# Minibinder variants against a clostridial enoyl-ACP reductase

A loop histidine, clasped between two helices of the binder, marked this site on enoyl-[acyl-carrier-protein] reductase from Clostridia. The starting design was a three-helix minibinder of 66 residues. All structures and outcomes here were computed, and none was confirmed by experiment.

Target sequence: MEKIALVTGSSRGIGKVIAEKLLLEGYTVYLHYCMNEELAKNTYEEFLNRKFKTRLICSDISNEDEIKKMFEKIKEESGYLDVLINNAASGVHKSIVDIRKRDWDFTFEVNARGTFLCSKYAVPLMKASTSLYKSIVNITSTGSQRYIPGYSLIGGTKAYIENLTKYMACELSSDGINVNAVSGGLVETDSLNYFQDKKLVIEEFKKRVPAGRLVVPEDIANLVSFLCNSNSEMIRGQTIVVDGGASLI

Starting binder sequence: MSKSSFILLFTHELADILGIEVTEKEEKKLSKAFNKAQRAEKTDDAEKIEKAYQELIEVANKILFK

This is the structural model for those sequences.
């Protein structure tokens, strides 16, 4: 039976790598974007050229009506959903005393409420799947549990999502739906090339990561893939940190 | 993780590792540049996005390698 996944925020970055991992494993994957249509179409066409079963869908996840319409479209096209990866995020970085209502509303509407609503509207489609194991995986950040200057809003939304993960796992298990979170540490990007003294930077970071290297998007995608597999069925409602051990020291 | 988020988080972590004090004034500059990059990332204007990244990177480098 065809397995169908939605990965929010998957036109680039970690979301793209997660989508690619699932496509390589034989899923049909809905690539999701909000604003950058040109980038999203480039990723979509790249995946089509590689003979992947991919579809493209646009939705502003801060907008409940757009989320509802997105899941209505998935129902019309596919009829069911096996996997939801909540990866889309944005937000405001400010000290607590400078945060305005607009900053708070925006950050929480995208990250916290968006994850909740995507999960809520995914459930009927996931229940419609005949697969015995369905999975929601929420992408969070170690900033949910560790102080990062100016990150109180974004980190707070990620902490909310980790708590929500527990509640959804308990409530949705009887429907064959598992829910877990993957808390990423600092994930290496090509942006390292823009910093002065790259060699010093890399050497100092290696000392602070027990695994001896920075996490890459594939490390996140590997765990996400495992959590979508029924072999992980007894891991429920957990937040699993993927940071090479960095947050422990 | 977006490129702007990586630059922000990496700058703070590296400053901590290297023992670099990030002043209140520097933090405000970093925050402004980050928030501008976050807003630009929501658009489909590639030139605006890239300019915002360069501004953020410039602020980060000035903090880290002063």
């Amino acid at each position: 039976m065809e397995k169908i996944a939605l990965v929010t925020g998957s036109s680039r970055g970690i979301g793209k790598v997660i989508a690619e991992k699932l496509l390589l494993e034989g899923y049909t994957v809905y690539l999701h974007y909000c604003m950058n249509e040109e980038l999203a179409k480039n990723t979509y066409e790249e995946f089509l050229n590689r003979k992947f079963k991919t579809r493209l869908i646009c939705s502003d996840i801060s907008n409940e009506d757009e989320i509802k319409k997105m899941f209505e479209k998935i129902k019309e096209e596919s009829g069911y959903l096996d996997v939801l990866i909540n990866n889309a995020a944005s937000g405001v970085h400010k000290s607590i005393v400078d945060i305005r209502k607009r900053d708070w509303d925006f950050t929480f509407e995208v990250n916290a409420r968006g994850t909740f609503l995507c999960s809520k509207y995914a459930v009927p489609l996931m229940k419609a799947s005949t697969s015995l194991y369905k999975s929601i995986v929420n992408i969070t950040s170690t900033g949910s549990q560790r102080y990062i200057p100016g990150y109180s809003l974004i980190g707070g939304t990620k902490a909310y999502i980790e708590n929500l993960t527990k509640y959804m796992a308990c409530e949705l298990s009887s429907d064959g739906i598992n829910v877990n979170a993957v808390s990423g540490g600092l994930v290496e990007t090509d942006s390292l090339n823009y910093f002065q003294d790259k060699k010093l930077v890399i050497e100092e970071f290696k000392k602070r990561v027990p695994a001896g290297r920075l996490v890459v998007p594939e490390d996140i995608a590997n765990l996400v893939s495992f959590l979508c597999n029924s072999n992980s069925e007894m891991i429920r409602g957990q937040t699993i940190v993927v940071d090479g051990g960095a947050s422990l020291i | 993780m977006s490129k702007s988020s990586f630059i922000l988080l990496f700058t703070h972590e590296l400053a901590d590792i290297l023992g670099i004090e990030v002043t209140e004034k520097e933090e405000k500059k970093l925050s402004k540049a980050f928030n501008k990059a976050q807003r630009a990332e929501k658009t489909d204007d590639a030139e605006k996005i890239e300019k915002a990244y360069q501004e953020l990177i410039e602020v980060a480098n000035k903090i880290l390698f002063k």

## 1. Phe10Leu/Phe34Thr

Binder Phe10, in helix 1, sat among target Leu186, Leu192, Phe195, Val201 and Phe205, while binder Phe34, in helix 2, leaned on the target histidine, His93. The pair was predicted to be tolerated, and the starting design stayed. Leu10 still reached both target phenylalanines and Thr34 still met His93, which may have sufficed.

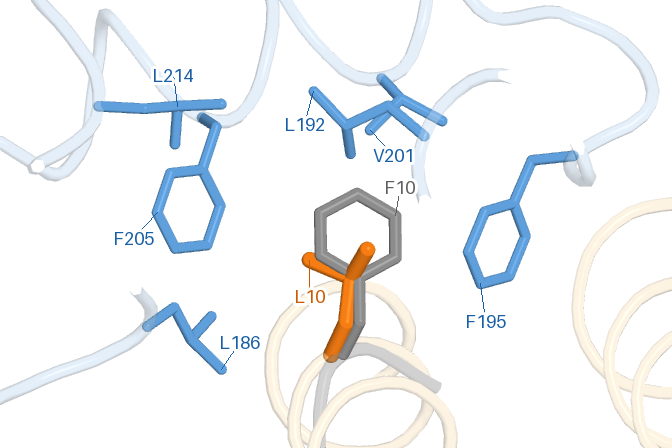
Phe10Leu, with the old side chain gray, the new one orange and target residues, including Leu186, Phe195 and Phe205, blue. Only one of the repeated predictions is pictured each time, with dashes for its possible hydrogen bonds; the discussion ignores those that don't recur across predictions.

## 2. Phe10Tyr

This mutation added a hydroxyl to the ring in the same hydrophobic pocket. It was predicted to be advantageous and was carried forward. Tyr10 kept most of the packing and hydrogen-bonded to the target's Thr189 side chain and the backbone of Val187 and Thr189. The hydroxyl probably satisfied polar groups along the pocket's edge.

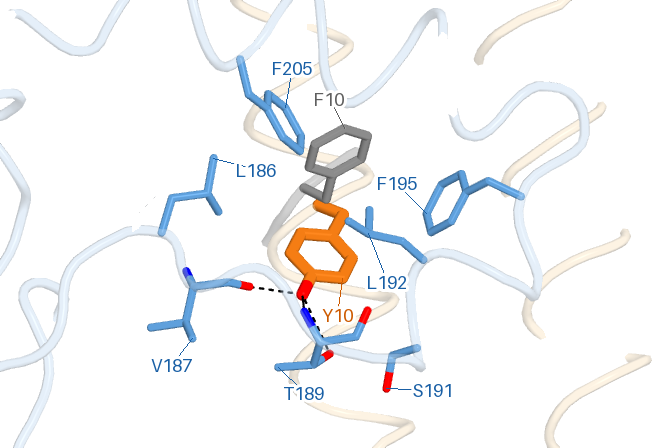
Phe10Tyr with target Val187, Thr189, Leu192 and Phe205.

## 3. Tyr10Arg

Arginine replaced the tyrosine that linked the target's hydrophobic pocket to its Thr189 loop. The variant was far less likely to bind, by the model, and was dropped. No reliable pose emerged, but burying a charge among leucines and phenylalanines was a plausible cost.

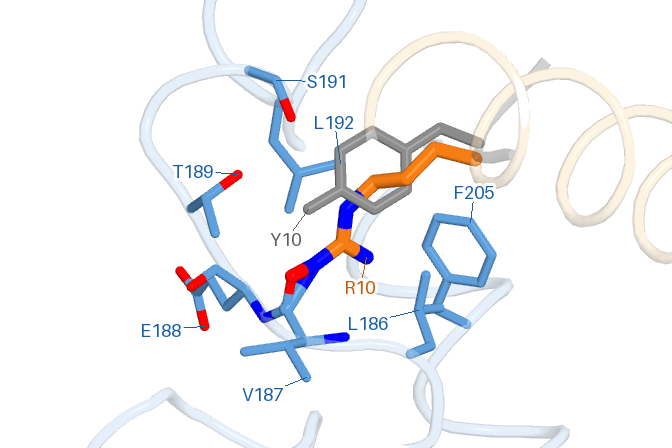
Tyr10Arg with target Leu186, Glu188, Thr189 and Phe205.

## 4. Glu13Tyr/Glu50Phe

Binder Glu13, in helix 1, lay against target Leu186 and Phe205, and binder Glu50, in helix 3, hydrogen-bonded to target Tyr194. The variant came out behind in the prediction and was set aside. Its placement was uncertain. Phenylalanine could not have kept that hydrogen bond, though either mutation might have been responsible.

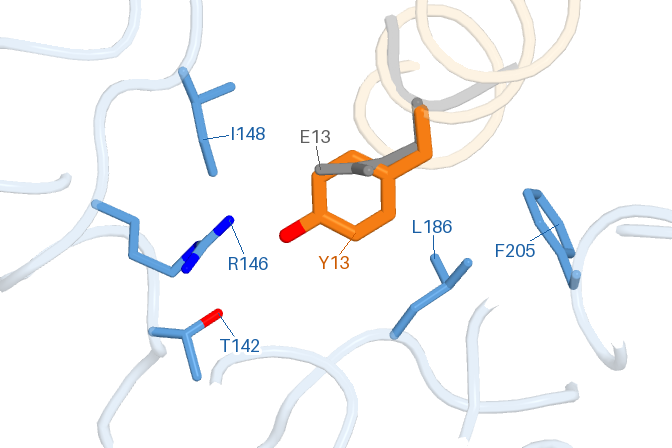
Glu13Tyr with target Arg146, Leu186 and Phe205.

## 5. Leu8Phe

Binder Leu8, in helix 1, rested on target His93. Phenylalanine here was predicted to be harmful, so leucine stayed. The complex could not be modelled with confidence, leaving crowding by the larger ring as only a guess.

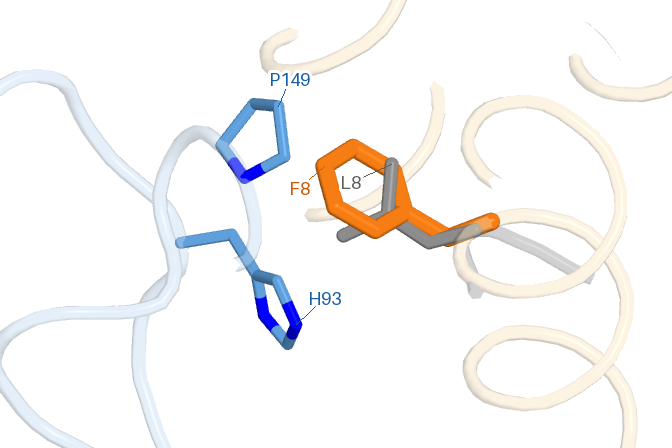
Leu8Phe with target His93 and Pro149.

## 6. Lys3Tyr/Leu18Met

At opposite ends of binder helix 1, Lys3 grazed target Asp190, Ser191 and Tyr194, and Leu18 touched target Glu204. The mutations were predicted to be harmless but were not kept. Tyr3 settled against those same neighbours and hydrogen-bonded to Asp190, while Met18 hardly reached Glu204. Gain and loss may have cancelled.

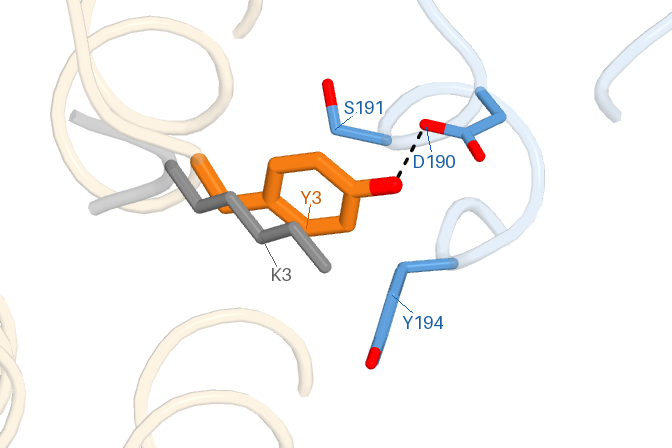
Lys3Tyr with target Asp190, Ser191 and Tyr194.

## 7. Ile57Met

Binder Ile57, in helix 3, contacted target Tyr194 and Phe195. Methionine came out level in the prediction and was not adopted. It touched the same rings, apparently an even exchange of hydrophobic side chains.

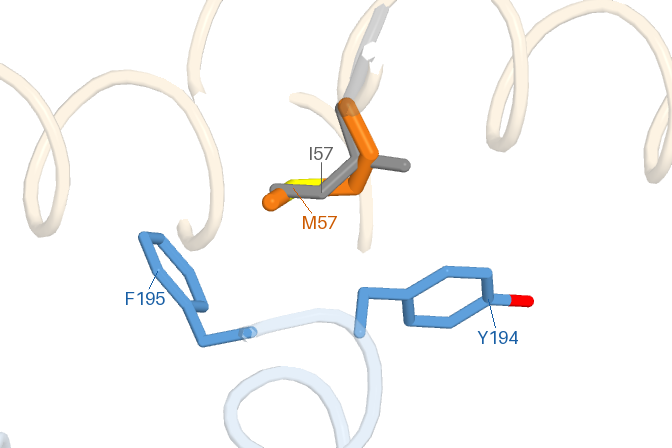
Ile57Met with target Tyr194 and Phe195.

## 8. Phe6Glu/Lys42Arg

Binder Phe6, in helix 1, lay against target Ile14 and Thr189, and binder Lys42, in helix 2, against target Phe106. The variant was a much better predicted binder and became the best design so far.

Glu6 formed a salt bridge with target Arg12 and hydrogen bonds to Thr189 and Ser191, despite the like charge of nearby Asp190. Arg42 kept the contact with target Phe106 and added a salt bridge to Asp60 and a hydrogen bond to Ser62. Both residues seemed to suit their polar surroundings, and their contributions could not be separated.

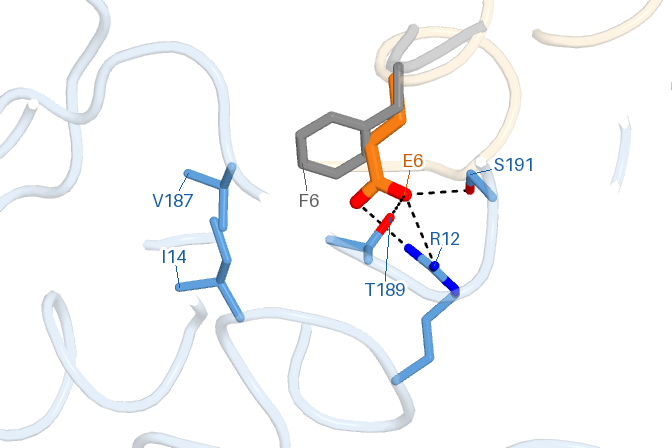
Phe6Glu with target Arg12, Thr189 and Ser191.

## 9. Asp44Asn

Binder Asp44, in the loop after helix 2, only brushed target Met35 and Asn36. Removing its charge was predicted to be neutral, and aspartate stayed. Asn44 hydrogen-bonded to the backbone of target Glu37 and Glu38, perhaps merely replacing bonds to water.

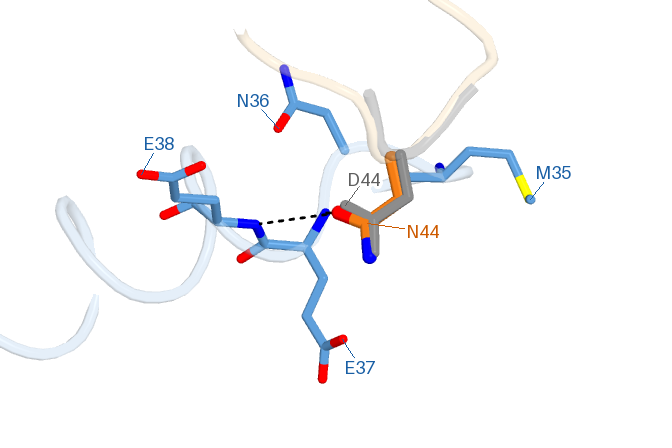
Asp44Asn with target Met35, Asn36, Glu37 and Glu38.

## 10. Tyr10Phe/Arg42Lys

Two binder positions returned to their starting residues: Tyr10, hydrogen-bonded to target Val187 and Thr189, and Arg42, paired with target Asp60 and Ser62. This was predicted to be severely damaging and was rejected. Phe10 remained in the pocket without hydrogen bonds, and Lys42 only skimmed target Met35 and Phe106. The lost polar contacts probably explained the drop, since ring and charge were both preserved.

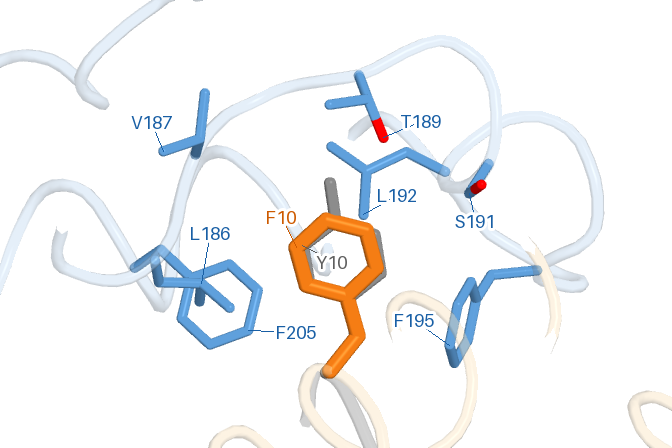
Tyr10Phe with target Val187, Thr189, Leu192 and Phe205.

## 11. Ala46Leu/Phe65Met

At either end of binder helix 3, Ala46 scarcely reached target Glu38 and Phe65 touched target Gln196. The variant was about as likely to bind, by the model, and was not retained. Leu46 made fuller contact with Glu38 and Met65 stayed on Gln196. Hydrophobic contact with these polar residues presumably offered little.

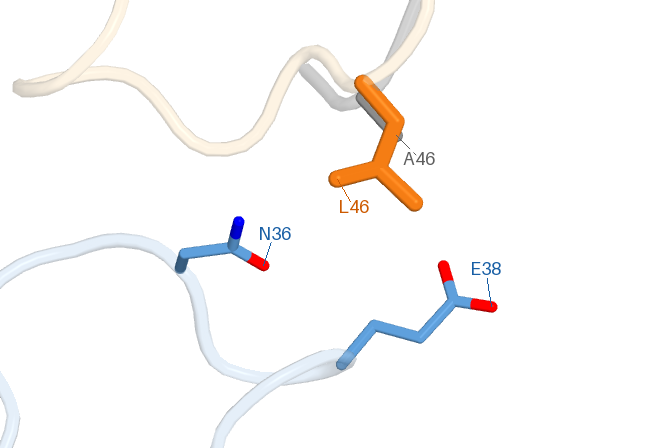
Ala46Leu with target Asn36 and Glu38.

## 12. Lys3Met/Ser31Tyr

Binder Lys3 now sat against the like-charged target Arg12, and binder Ser31, in helix 2, hydrogen-bonded to target His93. The pair came out far behind in the prediction and was discarded.

Met3 spread over target Arg12, Asp190, Ser191 and Tyr194, and Tyr31 touched His93 without the hydrogen bond. Elsewhere, binder Tyr10 lost its bonds to target Thr189. The bulky Tyr31 may have shifted the binder, although neither mutation was tested alone.

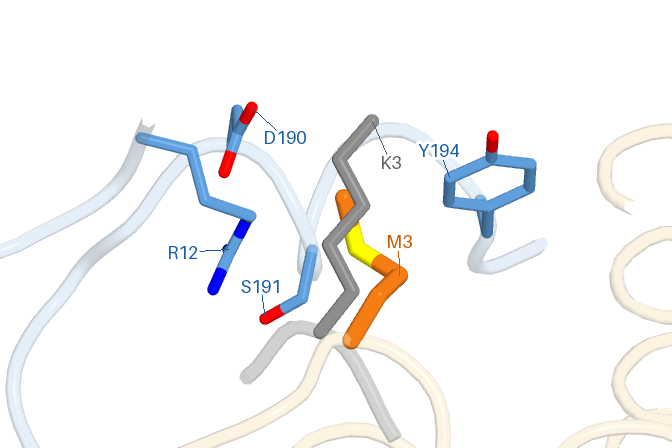
Lys3Met with target Arg12, Asp190, Ser191 and Tyr194.

## 13. Leu18Trp/Asp44Asn

Binder Leu18 rested on target Glu204, while binder Asp44 lay at the fringe of target Met35 and Asn36. The combination was predicted to be helpful, and both mutations were carried forward. Trp18 stayed on Glu204, Asn44 hydrogen-bonded to the backbone of target Glu37, and binder Leu14 reached target Phe195. Because Asp44Asn alone had been neutral, the gain probably depended on the broad tryptophan ring, alone or together with Asn44.

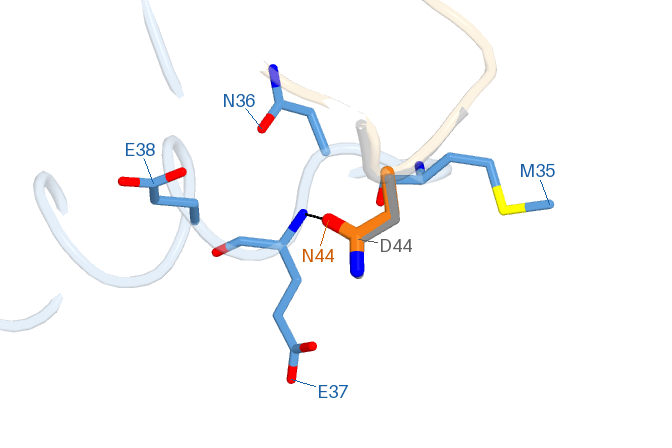
Asp44Asn beside the target stretch from Met35 to Glu38.

## 14. Asp16Glu/Arg42Met

Binder Asp16, in helix 1, formed a salt bridge with target Arg208, as binder Arg42 did with target Asp60. The variant was a poorer predicted binder and was dropped. Glu16 only grazed target Arg146, and Met42 hardly met target Cys34 and Met35. Losing the salt bridges was the likely cause, with each one's share unknown.

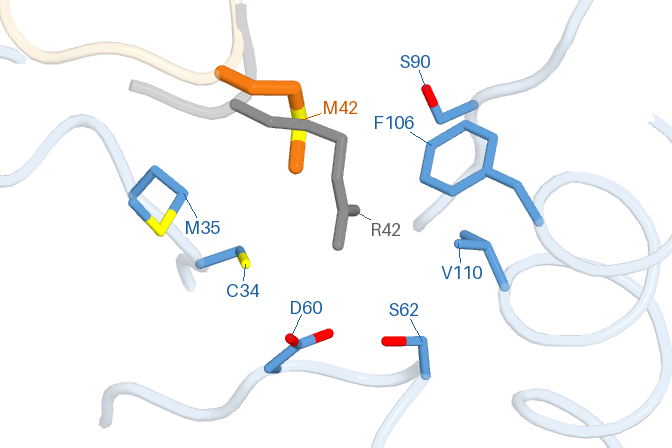
Arg42Met with target Cys34, Met35, Asp60, Ser62 and Phe106.

## 15. Met1Thr/Asn44Lys

The backbone of the binder's terminal Met1 hydrogen-bonded to target Arg12, and binder Asn44 bonded to the backbone of target Glu37. The mutations were predicted to be tolerated, leaving the best design so far unchanged. Thr1 kept the backbone bond, while Lys44 moved onto target Met35. Neither position appeared to demand a particular side chain.

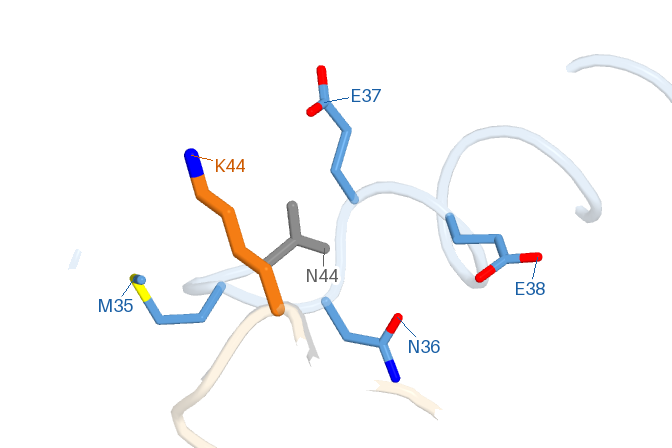
Asn44Lys with target Met35, Asn36, Glu37 and Glu38.

## 16. Ile57Gly

This mutation removed the helix 3 side chain that lay against target Tyr194 and Phe195. It came out ahead in the prediction and was kept. Gly57 had little contact with Tyr194, but binder Ala60 reached Phe195 and binder Asn61 hydrogen-bonded to the Tyr194 backbone. Binder Lys3 also gained a salt bridge with target Asp190. Although glycine usually destabilizes helices, it may have allowed a closer approach than isoleucine or methionine did.

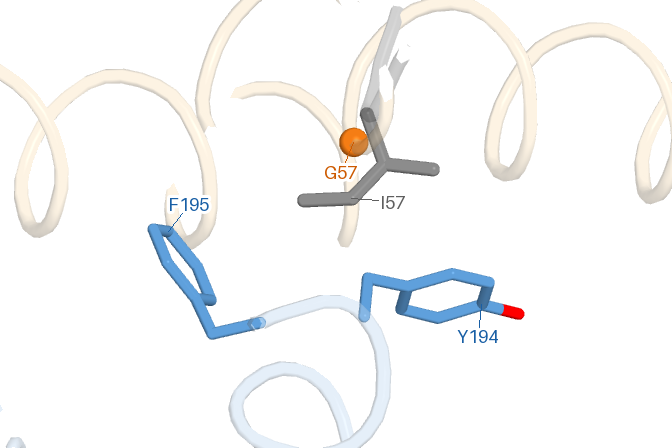
Ile57Gly with target Tyr194 and Phe195.

## 17. Glu6Asp

Binder Glu6 paired with target Arg12 and hydrogen-bonded to target Thr189 and Ser191. Shortening it was predicted to be harmless, and glutamate stayed. Asp6 kept the hydrogen bonds without the salt bridge, suggesting that the bridge was dispensable.

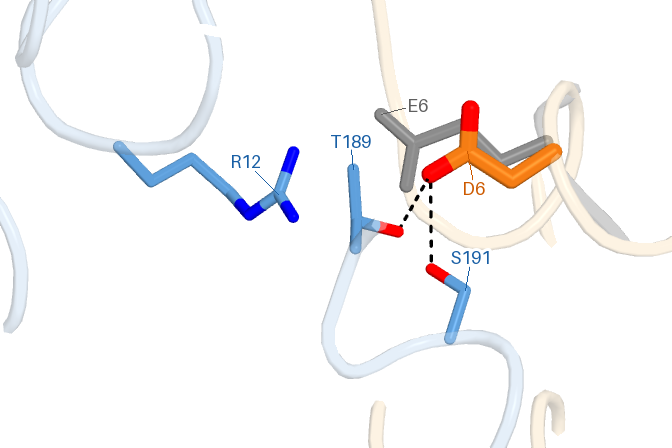
Glu6Asp with target Arg12, Thr189 and Ser191.

## The final design and what the predictions favor

The best design overall was variant 16, carrying Phe6Glu/Phe10Tyr/Leu18Trp/Lys42Arg/Asp44Asn/Ile57Gly. It was a far better predicted binder than the start, with a confidently modelled interface.

Final binder sequence: MSKSSEILLYTHELADIWGIEVTEKEEKKLSKAFNKAQRAERTNDAEKIEKAYQELGEVANKILFK

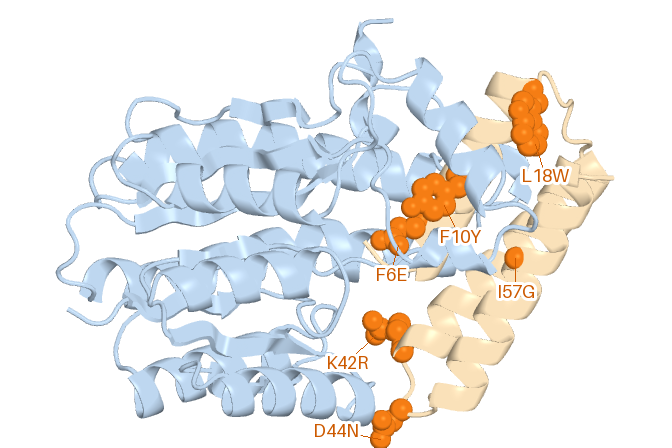
The final complex, with the target pale blue, the binder pale orange and side chains that differ from the start as orange spheres.

The predictions favor tyrosine at binder position 10, filling the target's hydrophobic pocket while hydrogen-bonding to its Thr189 loop. They favor an acidic residue at 6, facing target Thr189 and Ser191, together with arginine at 42, facing target Asp60. Tryptophan at 18, tested alongside asparagine at 44, appears to suit the surface near target Glu204, and glycine at 57 seems to make room for target Tyr194 and Phe195.

The predictions disfavor arginine at binder position 10 and phenylalanine at 8. Paired mutations also suggest keeping a small hydrogen-bonding residue at 31 beside target His93, avoiding aromatics in place of both binder Glu13 and Glu50, and not trading Arg42 for lysine or methionine.